Side-chain swaps in an antibody Fv against a glutathione peroxidase

The target is a glutathione peroxidase from Xanthomonadaceae, possibly a single domain of it.

Target sequence: MSDTPPDRLAVNPQSPFHDADVLARGVGVRFNGIERDDVEEYSVSEGWIRVQAGKARDRRGNPMTLKLKGTVEPYFLAAK

Starting heavy (HC) and light (LC) chains, each numbered sequentially: VH: QVQLQQSGSEMARPGASVKLPCKASGDSITSSAIHWVKQRHGHGPEWIGNIYPGDGDTNYAEKFKNKVTLTVDRSSRTVYMHLSRLTSEDSAVYYCTRKFNLSGLHYWGQGTSLTVSS VL: DILMTQTPLSLPVSLGDQASISCRSSQNLVDSEGLTYLEWYLQRPGQSPKLLIYKAFIRASGVPDRFSGSGSGTDFTLKISRVEAEDLGIYYCFQSFQTPYTFGGGTKLEIK

Folding the sequences together gives this model.
């Protein structure tokens, strides 16, 4: 049994990579050596994260995300 | 583990200004926004606005645009909320908040209780 | 601005009861990727609000599984399967879909 999060994880419940039990443990991501708290999906093997795009909105005013390529290192946050 | 540290209590006179700190622990500024929330005694919380520490961009609720200014000092990892022209209606607890999107952890500062009285 | 309407305003219960709290938004909170920007918070007396549910359905870390979120688009429900004393307080829904972000008016869960 691995103490590391899965290779791929998404908060979107419609994603095949959504895993509520994993998410409920608390997951952080280090991207290119820097901790990030804005990640909504990642893939270690494909080398990318999906993050909220800050203030950017689509043409309808909805929130947007960005996909950033790089080195991905997920980890479980400390247990309560 | 990631903490948002706020001052506990602040006192001010009507007409004055105050600067409320929210210090993030950790080793870097993130791209997630830090949000501020006002809660008057006996009332529900109100979202004031947010700031994106990476580029300093801000959003404000309309009722706070002429009252509040949010700034960031990246070197100290501190966000500041500046409140101006204080009145008794500004007496409230002010929270700063932040979350990790993959974990559901949502860090709230302990709140700063601001009292504005003459 | 997105209006968040909660019902009921007060919900008296006995310990061990199931509780159900409703939140209705004036606009759809689901983005083009299917993410729902709806959160539930509990505020106990004298404390800051604590996150219970985010993205409408996901329990925050450390939240007991007796809490669950459900709903769609504009209608959302928080359920507590067996109320415990620590669950008493005021519950708020919150939308982070569109600025200004807004809270519901609150639902007080209290002993009858």
């Amino acid at each position: 049994m691995s103490d590391t999060p899965p290779d791929r994880l998404a908060v979107n419940p419609q994603s095949p990579f959504h895993d509520a039990d994993v998410l409920a443990r608390g997951v952080g991501v280090r991207f290119n050596g820097i901790e990030r708290d804005d990640v909504e999906e990642y893939s270690v093997s494909e080398g990318w994260i999906r993050v909220q795009a800050g203030k950017a909105r689509d043409r309808r005013g909805n929130p947007m995300t960005l996909k950033l390529k790089g080195t991905v290192e997920p980890y479980f946050l400390a247990a309560k | 583990q990631v903490q948002l540290q706020q001052s506990g209590s602040e006192m001010a006179r009507p007409g004055a200004s105050v600067k409320l700190p929210c210090k993030a622990s950790g080793d870097s500024i993130t791209s997630s926004a830090i949000h501020w929330v006002k809660q008057r005694h006996g009332h529900g919380p109100e979202w004031i606005g947010n700031i994106y520490p990476g580029d300093g961009d801000t959003n404000y609720a309309e009722k706070f645009k002429n009252k509040v200014t949010l700034t960031v000092d990246r070197s100290s990892r501190t966000v500041y909320m500046h409140l101006s022209r204080l009145t008794s209606e500004d007496s409230a607890v002010y929270y700063c908040t932040r979350k990790f999107n993959l974990s559901g952890l949502h860090y709230w500062g302990q709140g700063t209780s601001l009292t504005v009285s003459s | 601005d997105i209006l968040m309407t909660q019902t009921p305003l007060s919900l008296p219960v006995s310990l061990g009861d199931q509780a159900s709290i409703s939140c209705r938004s004036s606009q759809n909170l689901v983005d083009s990727e299917g993410l729902t920007y709806l959160e539930w918070y509990l505020q106990r007396p004298g404390q800051s609000p604590k996150l219970l549910i985010y993205k409408a359905f996901i329990r925050a870390s450390g939240v007991p599984d007796r809490f669950s979120g459900s709903g769609s688009g504009t209608d959302f429900t928080l359920k507590i399967s067996r109320v415990e004393a620590e669950d008493l307080g005021i519950y708020y829904c919150f939308q982070s879909f569109q600025t200004p972000y807004t809270f519901g008016g609150g639902t007080k869960l209290e002993i009858k």

All structures and binding outcomes here are computed predictions, not measurements.

Q: HC Phe100 rests on target Asp37, while HC Asn101 hydrogen-bonds to the target backbone at Asp37 and Asp38. How do tyrosine in place of Phe100 and arginine in place of Asn101 alter the interaction?

A: The predicted interaction is diminished, so the starting design remains the running best. Both new residues only graze the target, and losing the backbone bonds probably hurts.

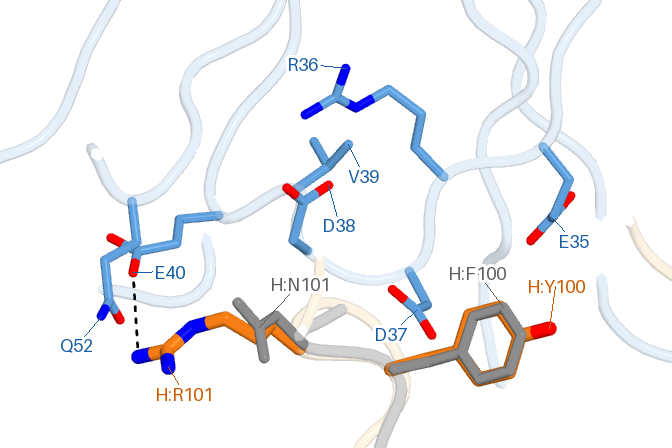
HC Phe100 to tyrosine and Asn101 to arginine near target Asp37 and Asp38, with old side chains gray, new ones orange and target residues blue. Only one of the repeated predictions is pictured each time, with dashes for its possible hydrogen bonds; the text goes by what most predictions agree on, which may be fewer bonds.

Q: HC Tyr52 lies against target Gly54, and LC Gly34 skims target Asn12 and Gln14. Does a mutant with alanine in place of Tyr52 and asparagine in place of Gly34 hold on more tightly?

A: Seemingly not; its modelled grip loosens. Asn34 hydrogen-bonds to Gln14, but that apparently cannot repay losing the Gly54 contact and two HC hydrogen bonds elsewhere.

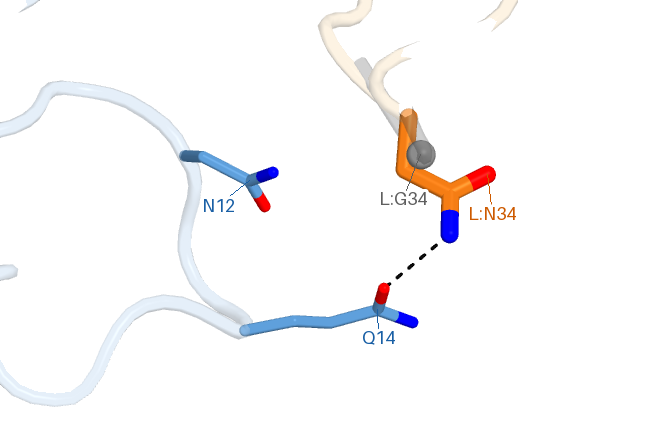
LC Gly34 to asparagine, near target Asn12 and Gln14.

Q: HC Phe100 contacts target Asp37, LC Asp31 brushes target Pro63, and LC Ser61 brushes target Ala24 to Gly26. With tyrosine, asparagine and methionine in their respective places, how does affinity compare?

A: This mutant is predicted to outperform the running best, and replaces it. Tyr100 hydrogen-bonds to target Glu35, Asn31 bonds to the Pro63 backbone, and Met61 settles against Arg25 and Gly26. LC Glu33 also gains a bond to the backbone of target Thr65. Any of these may contribute.

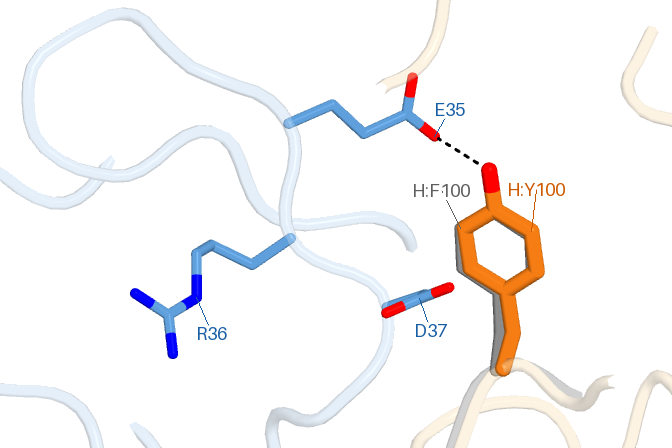
HC Phe100 to tyrosine, near target Glu35 and Asp37.

Q: LC Ser32 grazes target Asp58, and LC Tyr37 leans on target Pro63. Is glycine in place of both worth it?

A: Probably not; predicted binding falls sharply. Neither glycine keeps a steady contact, and the bonds to the target backbone at Pro63 and Thr65 disappear. Removing the ring and loosening the loop are plausible causes.

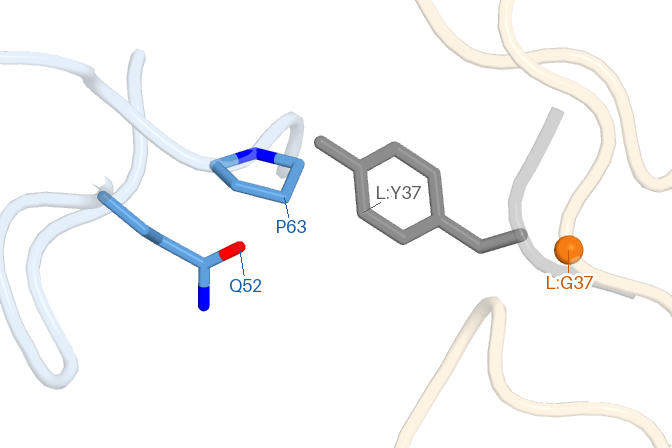
LC Tyr37 to glycine, near target Gln52 and Pro63.

Q: HC Asn101 bonds to the target's Asp37–Asp38 backbone, and LC Leu35 touches target Asn12. What do arginine in place of Asn101 and isoleucine in place of Leu35 do to the interaction?

A: They diminish it in the model. Ile35 still touches Asn12, while Arg101 turns to a salt bridge with target Glu35 and a hydrogen bond with target Tyr75. These seem poor substitutes for asparagine's close fit to the backbone.

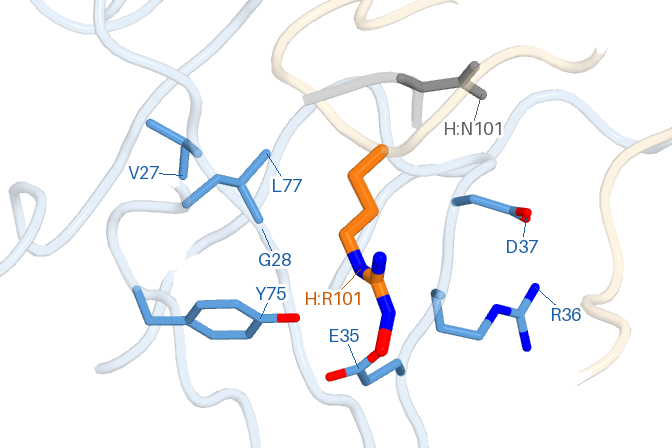
HC Asn101 to arginine near target Glu35 and Tyr75, with the old binder overlaid on the new pose.

Q: HC Ser32 hydrogen-bonds to target Asp37, LC Leu35 meets target Asn12, and LC Ile58 meets target Val11 and His18. Do glutamate, tyrosine and leucine in their respective places tighten the hold?

A: Seemingly not; the predicted grip stays similar, and the swaps are dropped. Tyr35 adds target Val11, Glu40 and Thr65, but Glu32 lacks serine's side-chain bond and Leu58 keeps only His18. Gains and losses may cancel.

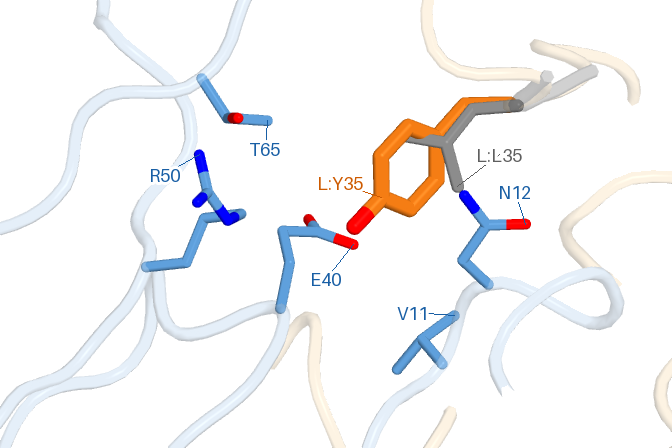
LC Leu35 to tyrosine, near target Val11, Asn12, Glu40 and Thr65.

Q: HC His106 makes no lasting target contact, and LC Asn31 bonds to the backbone of target Pro63. How does affinity compare with threonine in place of His106 and aspartate in place of Asn31?

A: Predicted affinity falls short of the running best. Thr106 stays out of contact, Asp31 rests on target Asn62, and LC Glu33 lets go of target Thr65. Charged aspartate cannot donate asparagine's hydrogen bond, which may unsettle the loop.

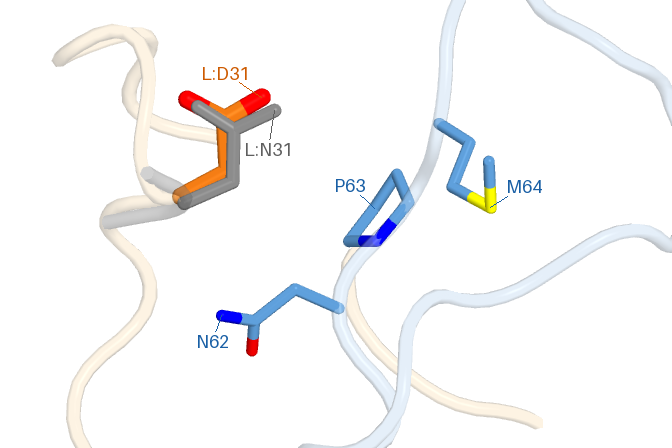
LC Asn31 to aspartate, near target Asn62 and Pro63.

Q: HC Tyr100 contacts target Glu35 and Asp37, HC Leu102 sits among target Val27, Val39, Glu40 and Tyr42, and LC Gly34 skims target Asn12 and Gln14. Are arginine, glutamine and alanine in their respective places worth it?

A: Probably not; binding is predicted to fall. Arg100 shifts to target Leu77, Gln102 touches only target Val11 and Glu40, and Ala34 meets Gln14. Polar glutamine likely suits the greasy pocket poorly, and neighboring HC Asn101 loses its bonds to target Asp37 and Asp38.

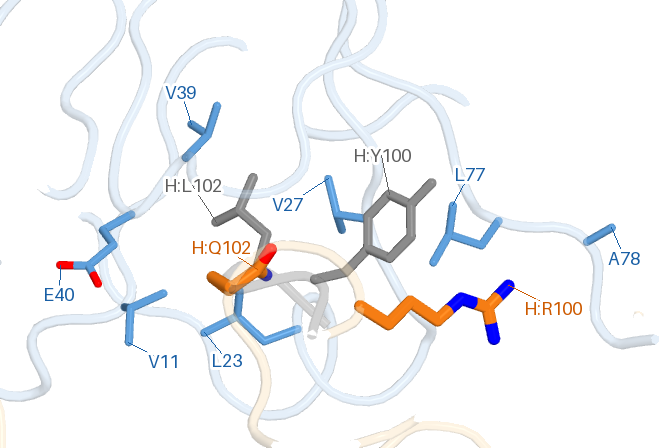
HC Leu102 to glutamine and Tyr100 to arginine, near target Val11, Val27, Glu40 and Leu77.

Q: HC Ser32 bonds to target Asp37, and LC Ile58 touches target Val11 and His18. How do lysine in place of Ser32 and phenylalanine in place of Ile58 alter the interaction?

A: The computed interaction is greatly diminished. Lys32 trades the Asp37 bonds for one to target Gln52, and Phe58 trades Val11 for target Pro13. Either side chain may be too bulky.

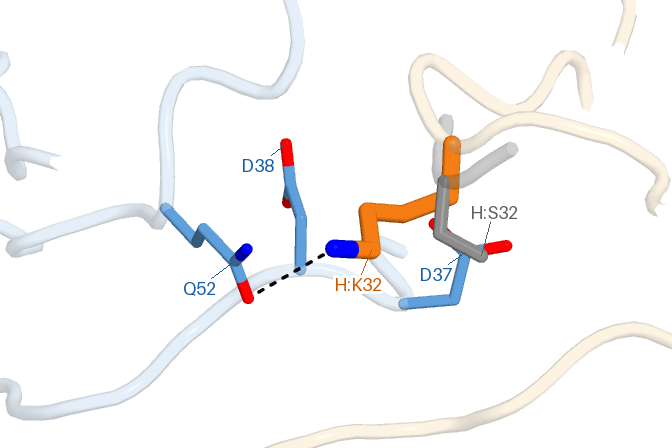
HC Ser32 to lysine, near target Asp37, Asp38 and Gln52.

Q: LC Leu35 touches target Asn12, and LC Ile58 touches target Val11 and His18. Do tyrosine in place of Leu35 and valine in place of Ile58 tighten the hold?

A: Seemingly yes; the predicted grip tightens, and this becomes the running best. Tyr35 spans target Asn12, Glu40 and Thr65, while Val58 keeps His18. The ring's reach may help, with its benefit masked earlier by the accompanying swaps, though valine could also contribute.

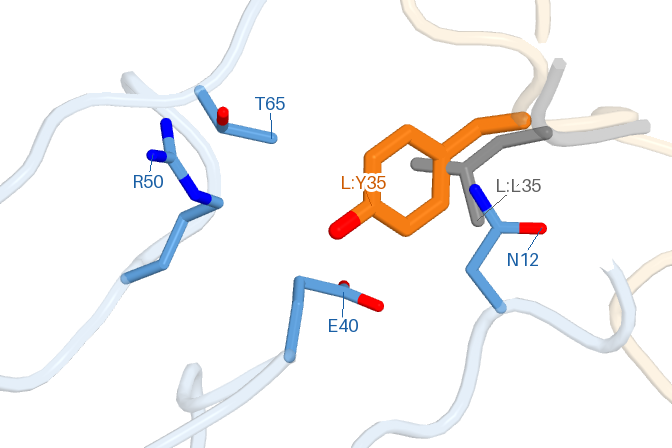
LC Leu35 to tyrosine, near target Asn12, Glu40 and Thr65.

Q: HC Ile29 touches target Ile34, while LC Tyr37 bonds to target Gln52 and leans on target Pro63. How does affinity compare with phenylalanine in place of Ile29 and methionine in place of Tyr37?

A: Predicted affinity falls far short. The model finds no reliable arrangement for this complex, so its contacts cannot explain the drop.

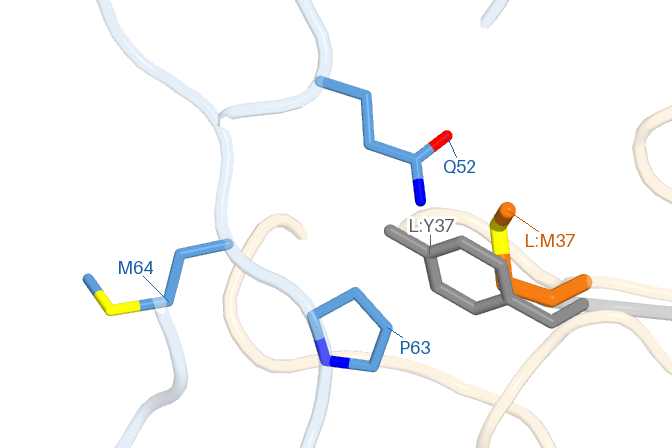
LC Tyr37 to methionine, with target Gln52 and Pro63.

Q: HC Leu102 now nestles among target Leu9, Val11, Leu23, Val27, Val39 and Tyr42, and LC Phe57 rests on target Pro13. Are phenylalanine in place of Leu102 and threonine in place of Phe57 worth it?

A: Probably, yes. A large gain is predicted, and both swaps enter the running best. Phe102 keeps those contacts, adds target Glu40 and forms a backbone-to-backbone bond with Val39; Thr57 only brushes Pro13. HC Lys99 gains a salt bridge to Glu40. A better-filled hydrophobic pocket is plausible, though neither swap is tested alone.

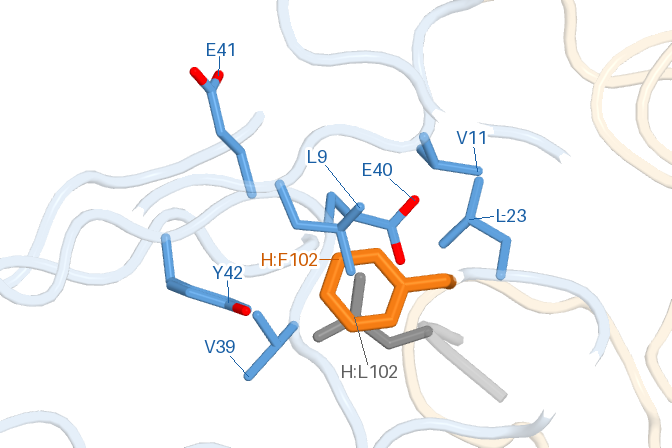
HC Leu102 to phenylalanine, near target Leu9, Val11, Leu23, Val39 and Tyr42.

Q: LC Tyr35 spans target Asn12, Glu40 and Thr65, LC Tyr37 meets target Gln52 and Pro63, and LC Phe97 covers target Asn62 and Pro63. How do leucine, arginine and asparagine in their respective places alter the interaction?

A: The modelled interaction is much diminished. Leu35 keeps only Asn12, Arg37 salt-bridges to Glu40, and the Asn97 backbone bonds to Asn62. These polar links apparently cannot replace the rings' packing.

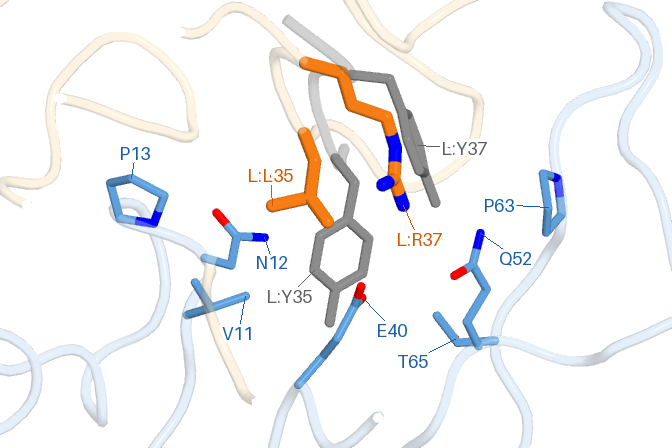
LC Tyr35 to leucine and Tyr37 to arginine, near target Asn12, Glu40, Gln52 and Pro63.

Q: HC Thr30 bonds to target Asp37, and LC Tyr35 spans target Asn12, Glu40 and Thr65. Do serine in place of Thr30 and phenylalanine in place of Tyr35 tighten the hold?

A: Seemingly not; the predicted grip stays similar, and neither swap is kept. Ser30 preserves the bond, and Phe35 still reaches Asn12 and Thr65, suggesting that this tyrosine's hydroxyl matters little.

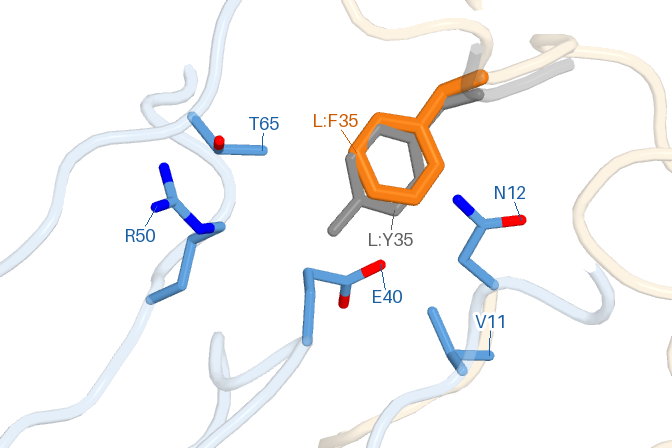
LC Tyr35 to phenylalanine, near target Asn12, Glu40 and Thr65.

Q: LC Tyr35 lies across target Asn12, Glu40 and Thr65, and LC Tyr37 against target Gln52 and Pro63. How does affinity compare with methionine in place of Tyr35 and valine in place of Tyr37?

A: It is predicted to fall far short. Met35 touches target Val11 and Asn12, while Val37, probably too short, loses contact. The bonds to the Pro63 and Thr65 backbone vanish too, hinting that the rings brace the loop.

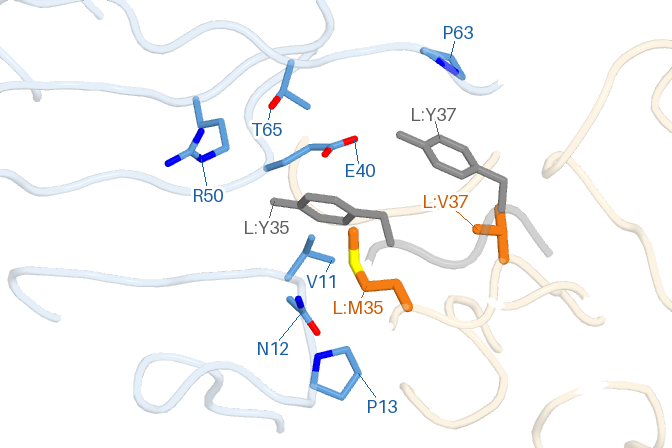
LC Tyr35 to methionine and Tyr37 to valine, near target Val11, Asn12, Pro63 and Thr65.

Q: HC Tyr100 rests on target Asp37 and Leu77, and LC Phe97 on target Asn62 and Pro63. Are valine in place of Tyr100 and tyrosine in place of Phe97 worth it?

A: Probably not; binding is expected to fall. Tyr97 keeps its contacts and adds a bond to Asn62, but Val100 merely grazes Asp37. Losing the HC ring is the likelier cost.

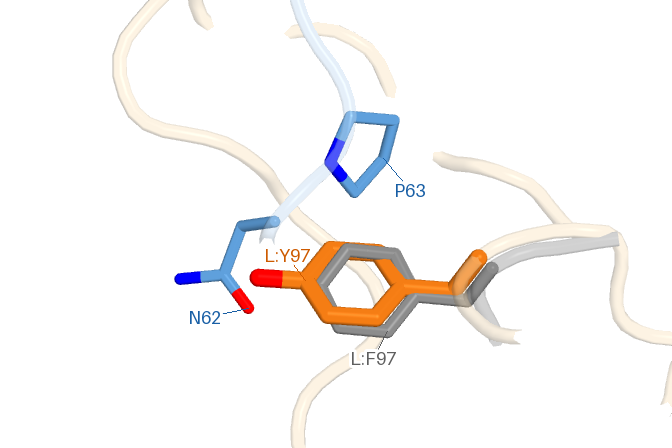
LC Phe97 to tyrosine, near target Asn62 and Pro63.

Q: LC Glu33 hydrogen-bonds to target Thr65, while LC Tyr37 bonds to target Gln52 and leans on target Pro63. How do asparagine in place of Glu33 and phenylalanine in place of Tyr37 alter the interaction?

A: The predicted interaction is sharply diminished. The shorter Asn33 only skims target Asn12 and Thr65, and Phe37 keeps Pro63 but has no hydroxyl for Gln52. Either loss could be responsible.

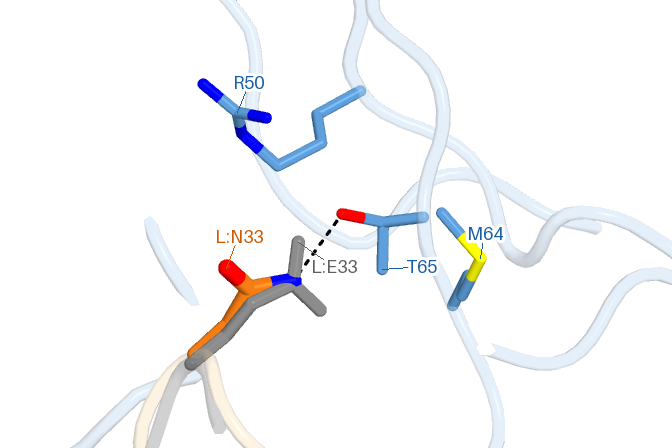
LC Glu33 to asparagine, near target Arg50, Met64 and Thr65.

The overall best, predicted to bind far better than the start, carries HC Tyr100 and Phe102 with LC Asn31, Tyr35, Thr57, Val58 and Met61.

Final chains: VH: QVQLQQSGSEMARPGASVKLPCKASGDSITSSAIHWVKQRHGHGPEWIGNIYPGDGDTNYAEKFKNKVTLTVDRSSRTVYMHLSRLTSEDSAVYYCTRKYNFSGLHYWGQGTSLTVSS VL: DILMTQTPLSLPVSLGDQASISCRSSQNLVNSEGYTYLEWYLQRPGQSPKLLIYKATVRAMGVPDRFSGSGSGTDFTLKISRVEAEDLGIYYCFQSFQTPYTFGGGTKLEIK

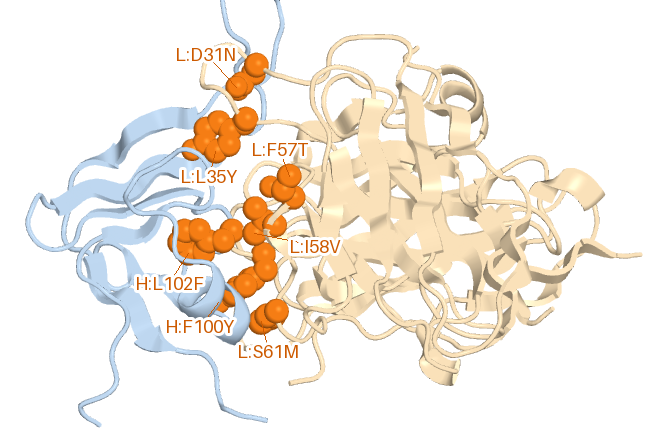
The final complex, with the target pale blue, the binder pale orange and the changed side chains as orange spheres.

The predictions favor a large hydrophobic side chain at HC 102, in the target pocket lined by Leu9, Val11, Leu23, Val27, Val39 and Tyr42. Around target Asp37 they favor a ring at HC 100, asparagine at HC 101 for backbone bonds, and small hydroxyl side chains at HC 30 and 32. On the LC they favor rings at 35 and 97, tyrosine at 37 against target Gln52 and Pro63, and a compact side chain at 58, with Asn31 and Glu33 bonding to target Pro63 and Thr65.

Because swaps come in groups, these preferences are inferences. Still, every mutant that replaces LC Tyr37 is predicted to bind far worse. The predictions also argue against a polar residue at HC 102, and against trading fitted contacts for arginine or lysine, even beside acidic target residues.